Mutating a nanobody against a Paraburkholderia DUF1488 protein

The target is a DUF1488 family protein from Paraburkholderia, or possibly one domain of it: MEAIIEETISEEAPRVLPDKSGVAFCITSGKTSADCVVSIRALEDWFWLPRGADTARVLTTFSDGYGRIRAVAERRVRASSGQHVYLKTDDFRSRG

The starting binder is a nanobody: QVQLVESGGGLVQAGGSLRLSCAASGRTSSIYLMGWFRQAPGKERDIVAAIWIAKGSTYYADSVKGRFTISRDNAKNTVYLQMNSLKPEDTAVYYCNAKSPDSDSDDDLSSWGQGTQVTVSS

Predicted starting complex, target first:
């Protein structure tokens, strides 16, 4: 059985938004899915994306940080019960 | 929380080499990203190199690519920056940074070391 293939079929490839404000991606858990965006500012602040980075660098940074980005996105989905989340810098920041 | 201590800085002739170390202590088990930044006089702090802990992927600023290598030891609490073919423009205070989730909340921590001076003379 190709479980990896079936699990990845339900997720769309991440893409940089046309206005370059963030990376759109989808997460799935069982029967539900959520449409997510992580802001460029969050990638700069928490994953060290260089300022002014091109699309390829943005996507590489997203891919390298995906495990943590997905964890934060899943937390937001659980908290809001929503299927559309936008991850800002504050979603990664310690409140002190 | 996470504490970072840099070491290995100093004065070196152009063309020389230095190896910086960054030892992490405290709540280190969830660190997902470690790296080096530098700040020259009158300039902003800029990224130099990074290593993603889970994947082992690395990043290098264009100005150091091919000359610097970031690595970590088997304990995964210390990262190194091997700096070869040093140039006067590499002169800066070098800072280590680590990103981790806060064990007491869902927020993340960004921890900085105190910095170590690297001076490259011509």
């Amino acid at each position: 059985m190709e479980a990896i293939i079936e699990e990845t079929i339900s997720e769309e490839a991440p893409r940089v938004l046309p206005d370059k404000s963030g990376v759109a991606f989808c997460i799935t858990s069982g029967k539900t899915s959520a449409d997510c965006v992580v802001s460029i500012r969050a990638l700069e602040d928490w994953f060290w994306l260089p300022r002014g980075a091109d699309t390829a660098r943005v996507l590489t940074t997203f891919s390298d940080g995906y495990g943590r980005i997905r964890a934060v996105a899943e937390r937001r989905v659980r908290a809001s019960s929503g299927q559309h989340v936008y991850l800002k810098t504050d979603d990664f920041r310690s409140r002190g | 929380q996470v504490q970072l201590v840099e070491s290995g800085g100093g004065l070196v002739q152009a063309g020389g080499s230095l190896r910086l170390s960054c030892a992490a202590s405290g709540r280190t088990s969830s660190i997902y990203l470690m790296g080096w930044f530098r700040q020259a006089p009158g300039k902003e702090r800029d990224i130099v190199a990074a290593i993603w802990i889970a994947k082992g992927s690395t990043y290098y600023a264009d100005s150091v690519k091919g000359r610097f290598t970031i690595s970590r030891d088997n304990a995964k609490n210390t990262v190194y920056l091997q700096m070869n073919s040093l140039k006067p423009e590499d002169t800066a205070v070098y800072y280590c940074n680590a990103k981790s989730p806060d064990s007491d909340s869902d927020d993340d921590l960004s921890s900085w070391g105190q910095g170590t001076q690297v001076t490259v003379s011509s």

The site is largely helical. The target offers an aromatic stretch, Trp46, Phe47 and Trp48, along with the charged Asp45, Asp64 and Arg68. The binder surrounds Trp48 with Leu33, Phe37, Ile47, Ala50, Asn97 and Lys99, while its CDR2 meets target Asp64 and its CDR3 reaches target Trp46 and Ser94. Numbering is sequential along each chain. All structures and binding effects here are computed rather than measured.

The mutant M34V with S105L is predicted to strengthen binding over the starting design. Binder Ser105 has no stable contact, whereas leucine lies against target Asp45 and Trp46, plausibly covering nonpolar surface on the indole. Binder position 34 only grazes target Trp48 either way. The pose also shifts, and binder Tyr32 gains a hydrogen bond to the target's Trp46 backbone, so leucine cannot take sole credit. This becomes the current lead.

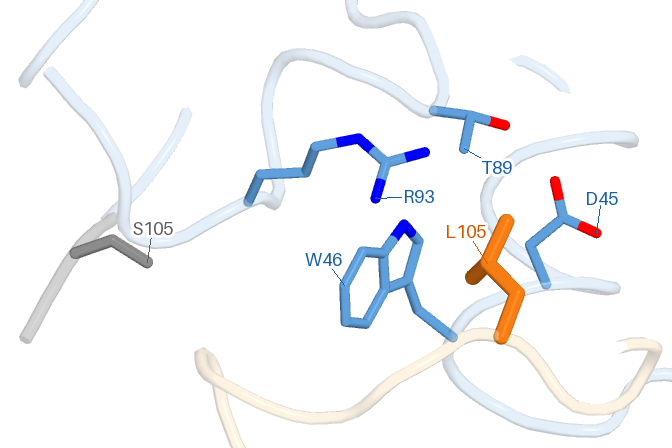
S105L near target Asp45 and Trp46, with the old binder laid onto the new pose, the old side chain gray, the new one orange and target residues blue. Only one of the repeated predictions is pictured each time, with dashes for its possible hydrogen bonds; the description keeps to bonds found in a majority of the models.

Combining L33M, Y59F and P101G is predicted to weaken binding greatly. In the current lead, Leu33 rests on target Phe47 and Trp48, Tyr59 on target Arg57, and Pro101 on target Arg68 and Ser94. The mutant cannot be placed reliably, perhaps because methionine and glycine add flexibility where the fit needs a defined shape.

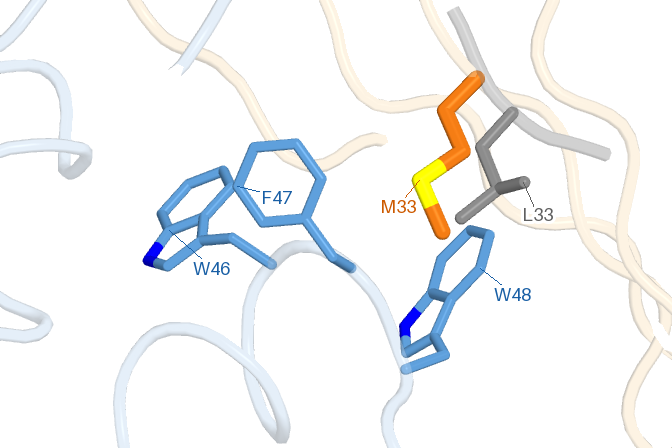
L33M beside target Trp46, Phe47 and Trp48.

Together, W52Y, K99R and L105P are predicted to strengthen binding, and all three carry forward. Binder Tyr52 stays on target Asp64 and Gly65 but loses Phe47. Arginine keeps lysine's hydrogen bond to the target's Asp45 backbone and its packing on Trp46 and Trp48, and proline keeps leucine's partners. These contacts hardly explain the gain, though a new salt bridge from binder Asp104 to target Arg93 may contribute.

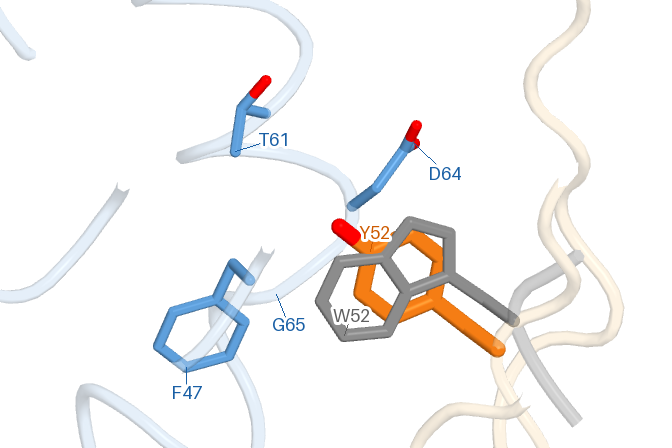
W52Y beside target Phe47, Asp64 and Gly65.

The set Y52K, K55Y and T58P is predicted to weaken binding sharply. Binder Lys52 hydrogen-bonds to the target's Asp64 backbone but gives up the ring's contact with Gly65. Binder Tyr55 loses lysine's bond to the target's Ser63 backbone, and position 58 makes no lasting contact before or after. Moving the positive charge apparently fails to repay those losses, and proline may also strain CDR2.

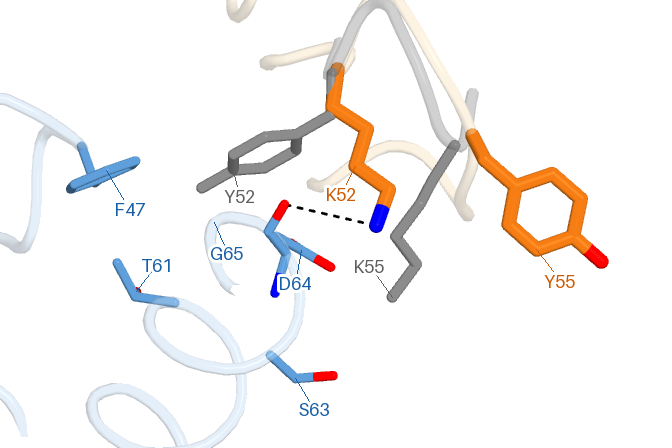
Y52K and K55Y with target Phe47, Ser63, Asp64 and Gly65.

With Y32H, L33I and S100R, binding is predicted to weaken substantially, and no dependable pose emerges. Binder Tyr32 and Leu33 both cover target Phe47 in the current lead, while binder Ser100 just brushes target Trp46. A smaller, more polar ring beside a beta-branched residue may fit this aromatic surface poorly.

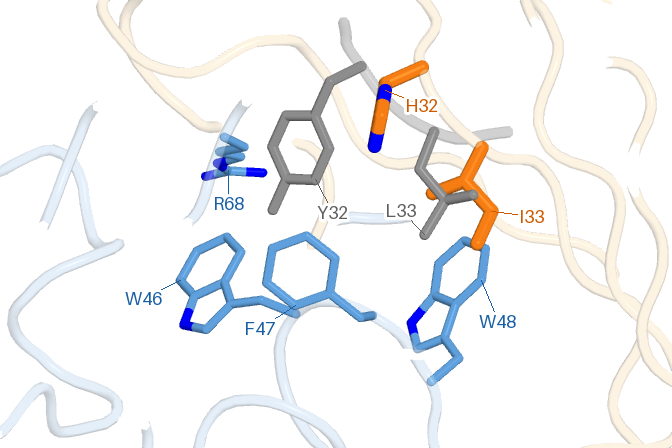
Y32H and L33I with target Trp46, Phe47, Trp48 and Arg68.

Introducing G35A, R99P and S103N is predicted to weaken binding severely, leaving the pose uncertain. Proline cannot reproduce binder Arg99's reach or its hydrogen bond to target Asp45, which makes it a suspect. However, binder Ser103 against target Trp46 and binder Gly35 at the edge of target Trp48 change too.

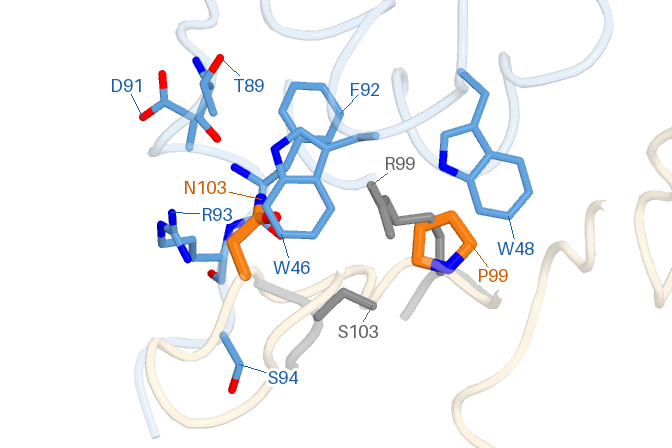
S103N and R99P laid onto the earlier pose, with target Trp46, Trp48 and Arg93.

The mutations R99Y, S103F and P105W are predicted to weaken binding by a wide margin. All three original binder residues touch target Trp46, and three bulky rings may simply crowd it. Without a trustworthy pose, that remains an inference.

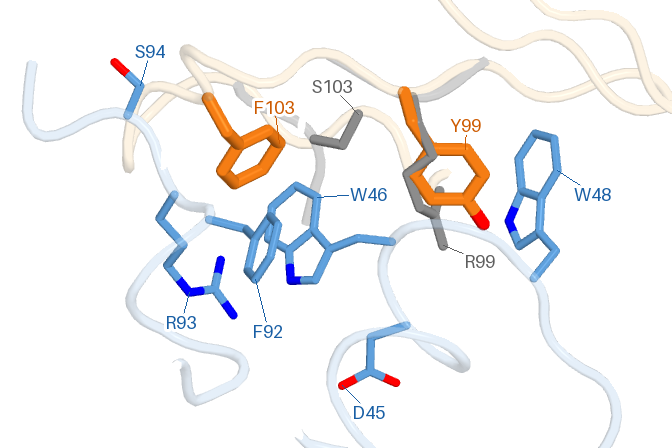
R99Y and S103F overlaid on the earlier pose, near target Asp45, Trp46 and Trp48.

For Y32F, R99Q and D102S, binding is predicted to weaken greatly. In a shifted pose, binder Phe32 retains target Phe47 but loses Arg68 and the hydrogen bond to the Trp46 backbone. Binder Gln99 still bonds to target Asp45 but leaves Trp46, and binder Ser102 loses aspartate's bond to target Ser94. The tyrosine hydroxyl and arginine's long cationic side chain may both help hold target Trp46.

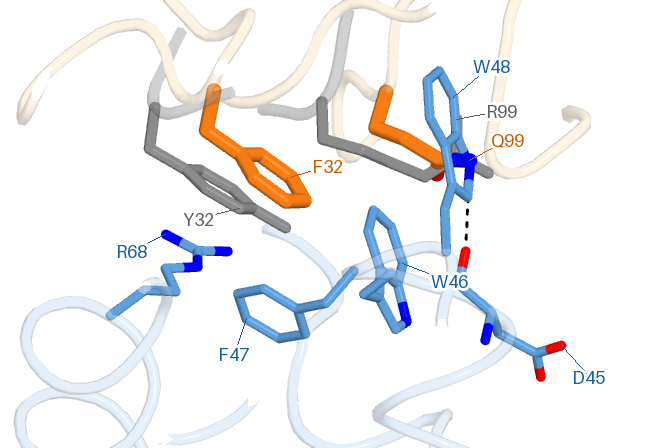
R99Q and Y32F among target Asp45, Trp46, Phe47, Trp48 and Arg68.

The combination Y52F, D104G and P105L is predicted to strengthen binding and becomes the current lead. Binder Phe52 adds target Phe47 to its contacts with Asp64 and Gly65, plausibly a favorable meeting of nonpolar rings. Binder Leu105 keeps proline's partners, while Gly104 gives up the salt bridge to target Arg93. Elsewhere, hydrogen bonds to target Ser94 disappear, and new ones join binder Tyr59 to target Asp64 and binder Asp106 to target Trp48. Glycine may let CDR3 resettle, but the three effects cannot be separated.

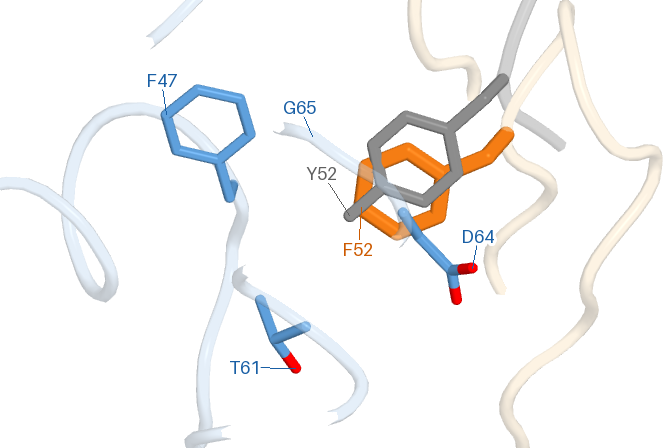
Y52F beside target Phe47, Asp64 and Gly65.

Making V34L, G35P and L105I is predicted to weaken binding drastically, with no convincing pose. Binder Val34 and Gly35 scarcely reach target Trp48, so proline may act by distorting the nanobody's own strand. Isoleucine could also fit target Asp45 and Trp46 less well than leucine.

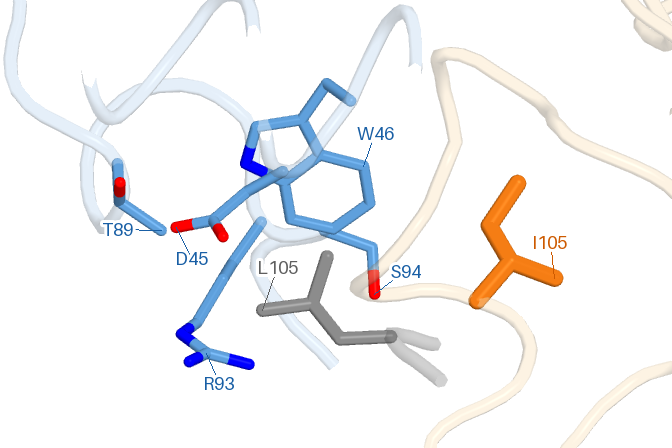
L105I laid onto the earlier pose, near target Asp45 and Trp46.

The pair Y32D and F52L is predicted to weaken binding steeply. It removes two binder rings that contact target Phe47, and the mutant has no reliable placement. Aspartate seems a poor substitute on that surface, even with target Arg68 nearby.

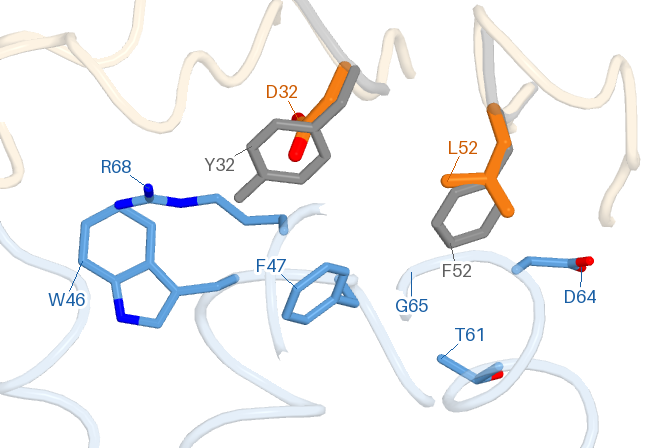
F52L and Y32D overlaid on the earlier pose, with target Phe47, Asp64 and Arg68.

With G35Q, N97K and D102H, binding is predicted to weaken greatly. In the current lead, Asn97 lies against target Trp48 and Gly35 borders it, while binder Asp102 only skims target Ser94. The new contacts are unresolved, but longer side chains may take up the room that the indole needs.

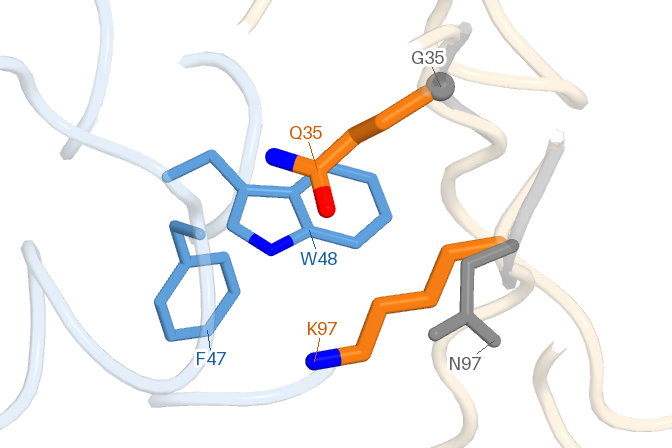
N97K and G35Q laid onto the earlier pose, beside target Phe47 and Trp48.

The mutant F52Y, K55R and G104L is predicted to weaken binding markedly. Binder Tyr52 keeps phenylalanine's contacts, Arg55 preserves lysine's salt bridge to target Asp64, and binder Leu104 finds no stable partner, so direct contacts explain little. Hydrogen bonds are lost elsewhere, from binder Ser57 and Tyr59 to target Asp64 and from binder Asp106 to target Trp48. Bonds to target Ser94 return but apparently do not compensate.

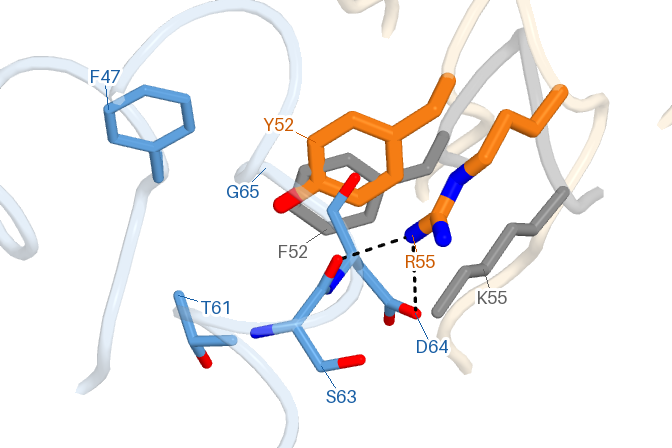
F52Y and K55R with target Phe47, Ser63, Asp64 and Gly65.

Together, S57T, R99K and L105S are predicted to weaken binding sharply. Binder Thr57 keeps the hydrogen bond to target Asp64, but the two reversions lose the bond to the target's Asp45 backbone and leucine's packing on Asp45 and Trp46. The pose shifts, and binder Tyr32 loses its hydrogen bond too. Since binder Lys99 serves in an earlier lead, lysine alone may not be the problem.

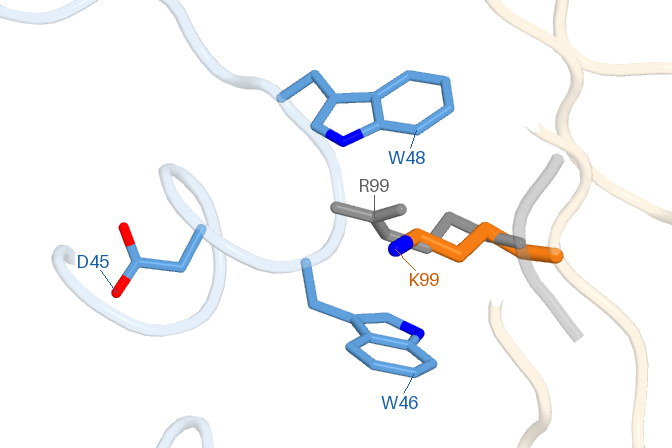
R99K beside target Asp45, Trp46 and Trp48.

Combining K55W, S57D and P101T is predicted to weaken binding severely, and the pose becomes unreliable. Binder Lys55 and Ser57 both engage target Asp64 in the current lead, so removing a positive charge and adding a negative one probably creates repulsion. Binder Pro101's packing on target Arg68 is also at risk.

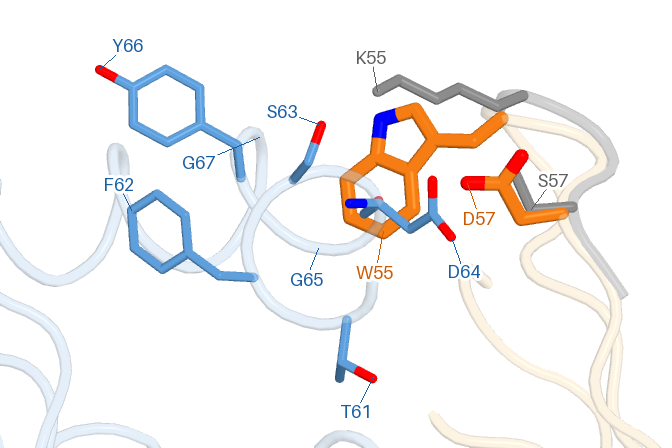
K55W and S57D overlaid on the earlier pose, near target Ser63, Asp64 and Gly65.

For Y59R with G104Y, binding is predicted to weaken substantially, with no credible pose to inspect. Binder Tyr59 lies against target Arg57 and hydrogen-bonds to Asp64, so arginine could bring like charges together. Binder Gly104 hardly contacts the target, but tyrosine there may restrict the loop.

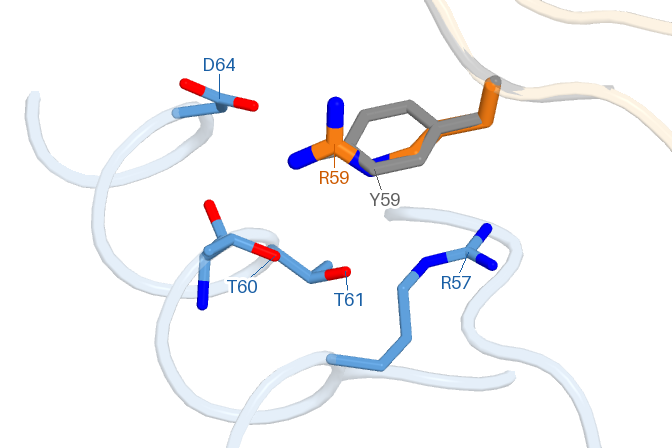
Y59R laid onto the earlier pose, with target Arg57 and Asp64.

The pair F52K and R99I is predicted to weaken binding greatly. It removes the binder ring on target Phe47 and the long side chain spanning target Asp45, Trp46 and Trp48. The mutant's placement is uncertain, but lysine offers no flat face and isoleucine no side-chain hydrogen bond.

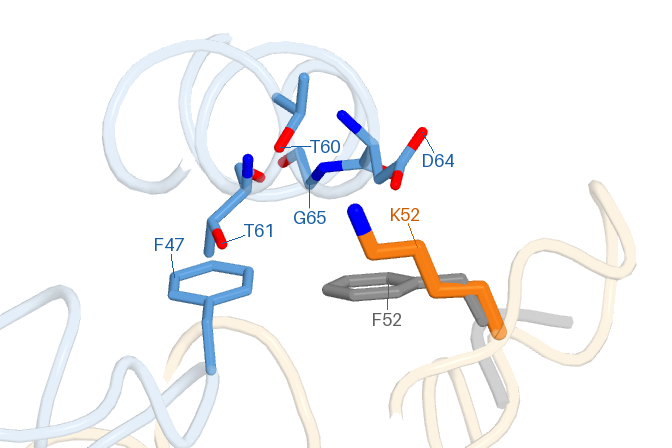
F52K overlaid on the earlier pose, near target Phe47, Asp64 and Gly65.

The best design overall carries M34V, W52F, K99R, D104G and S105L, and is predicted to bind far more strongly than the start, with a confidently modelled interface: QVQLVESGGGLVQAGGSLRLSCAASGRTSSIYLVGWFRQAPGKERDIVAAIFIAKGSTYYADSVKGRFTISRDNAKNTVYLQMNSLKPEDTAVYYCNARSPDSGLDDDLSSWGQGTQVTVSS

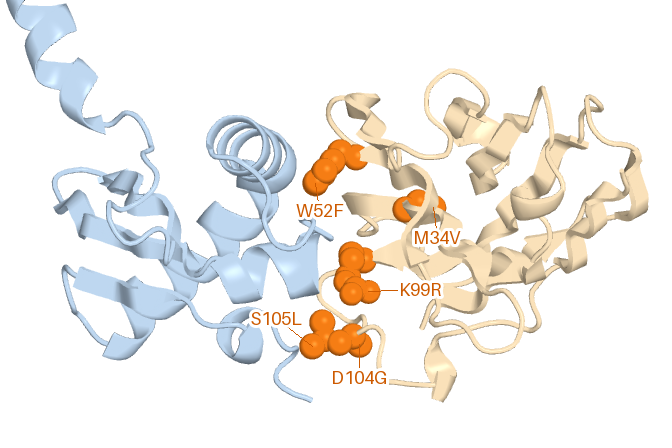
The final complex, with the target pale blue, the binder pale orange and side chains that differ from the start as orange spheres.

The predictions favor a binder that closely covers the target's Trp46, Phe47 and Trp48, although mutations always come in groups, so each preference is an inference. On the binder, that means Tyr32 and Leu33, an aromatic ring at 52, a long cationic side chain such as arginine at 99, and leucine or proline at 105. Binder Phe37, Ile47, Asn97 and Asp106 complete the surroundings of target Trp48. Target Asp64 is best served by a positive charge and hydrogen-bond donors, here binder Lys55, Ser57 and Tyr59, while bonds to target Arg93 and Ser94 appear dispensable.

The predictions disfavor enlarging binder Gly35, replacing Tyr32 or Pro101, losing the ring at 52 or the charge at 99, and loading CDR3 with bulky aromatics. They also argue against placing an acid beside target Asp64 or an arginine beside target Arg57.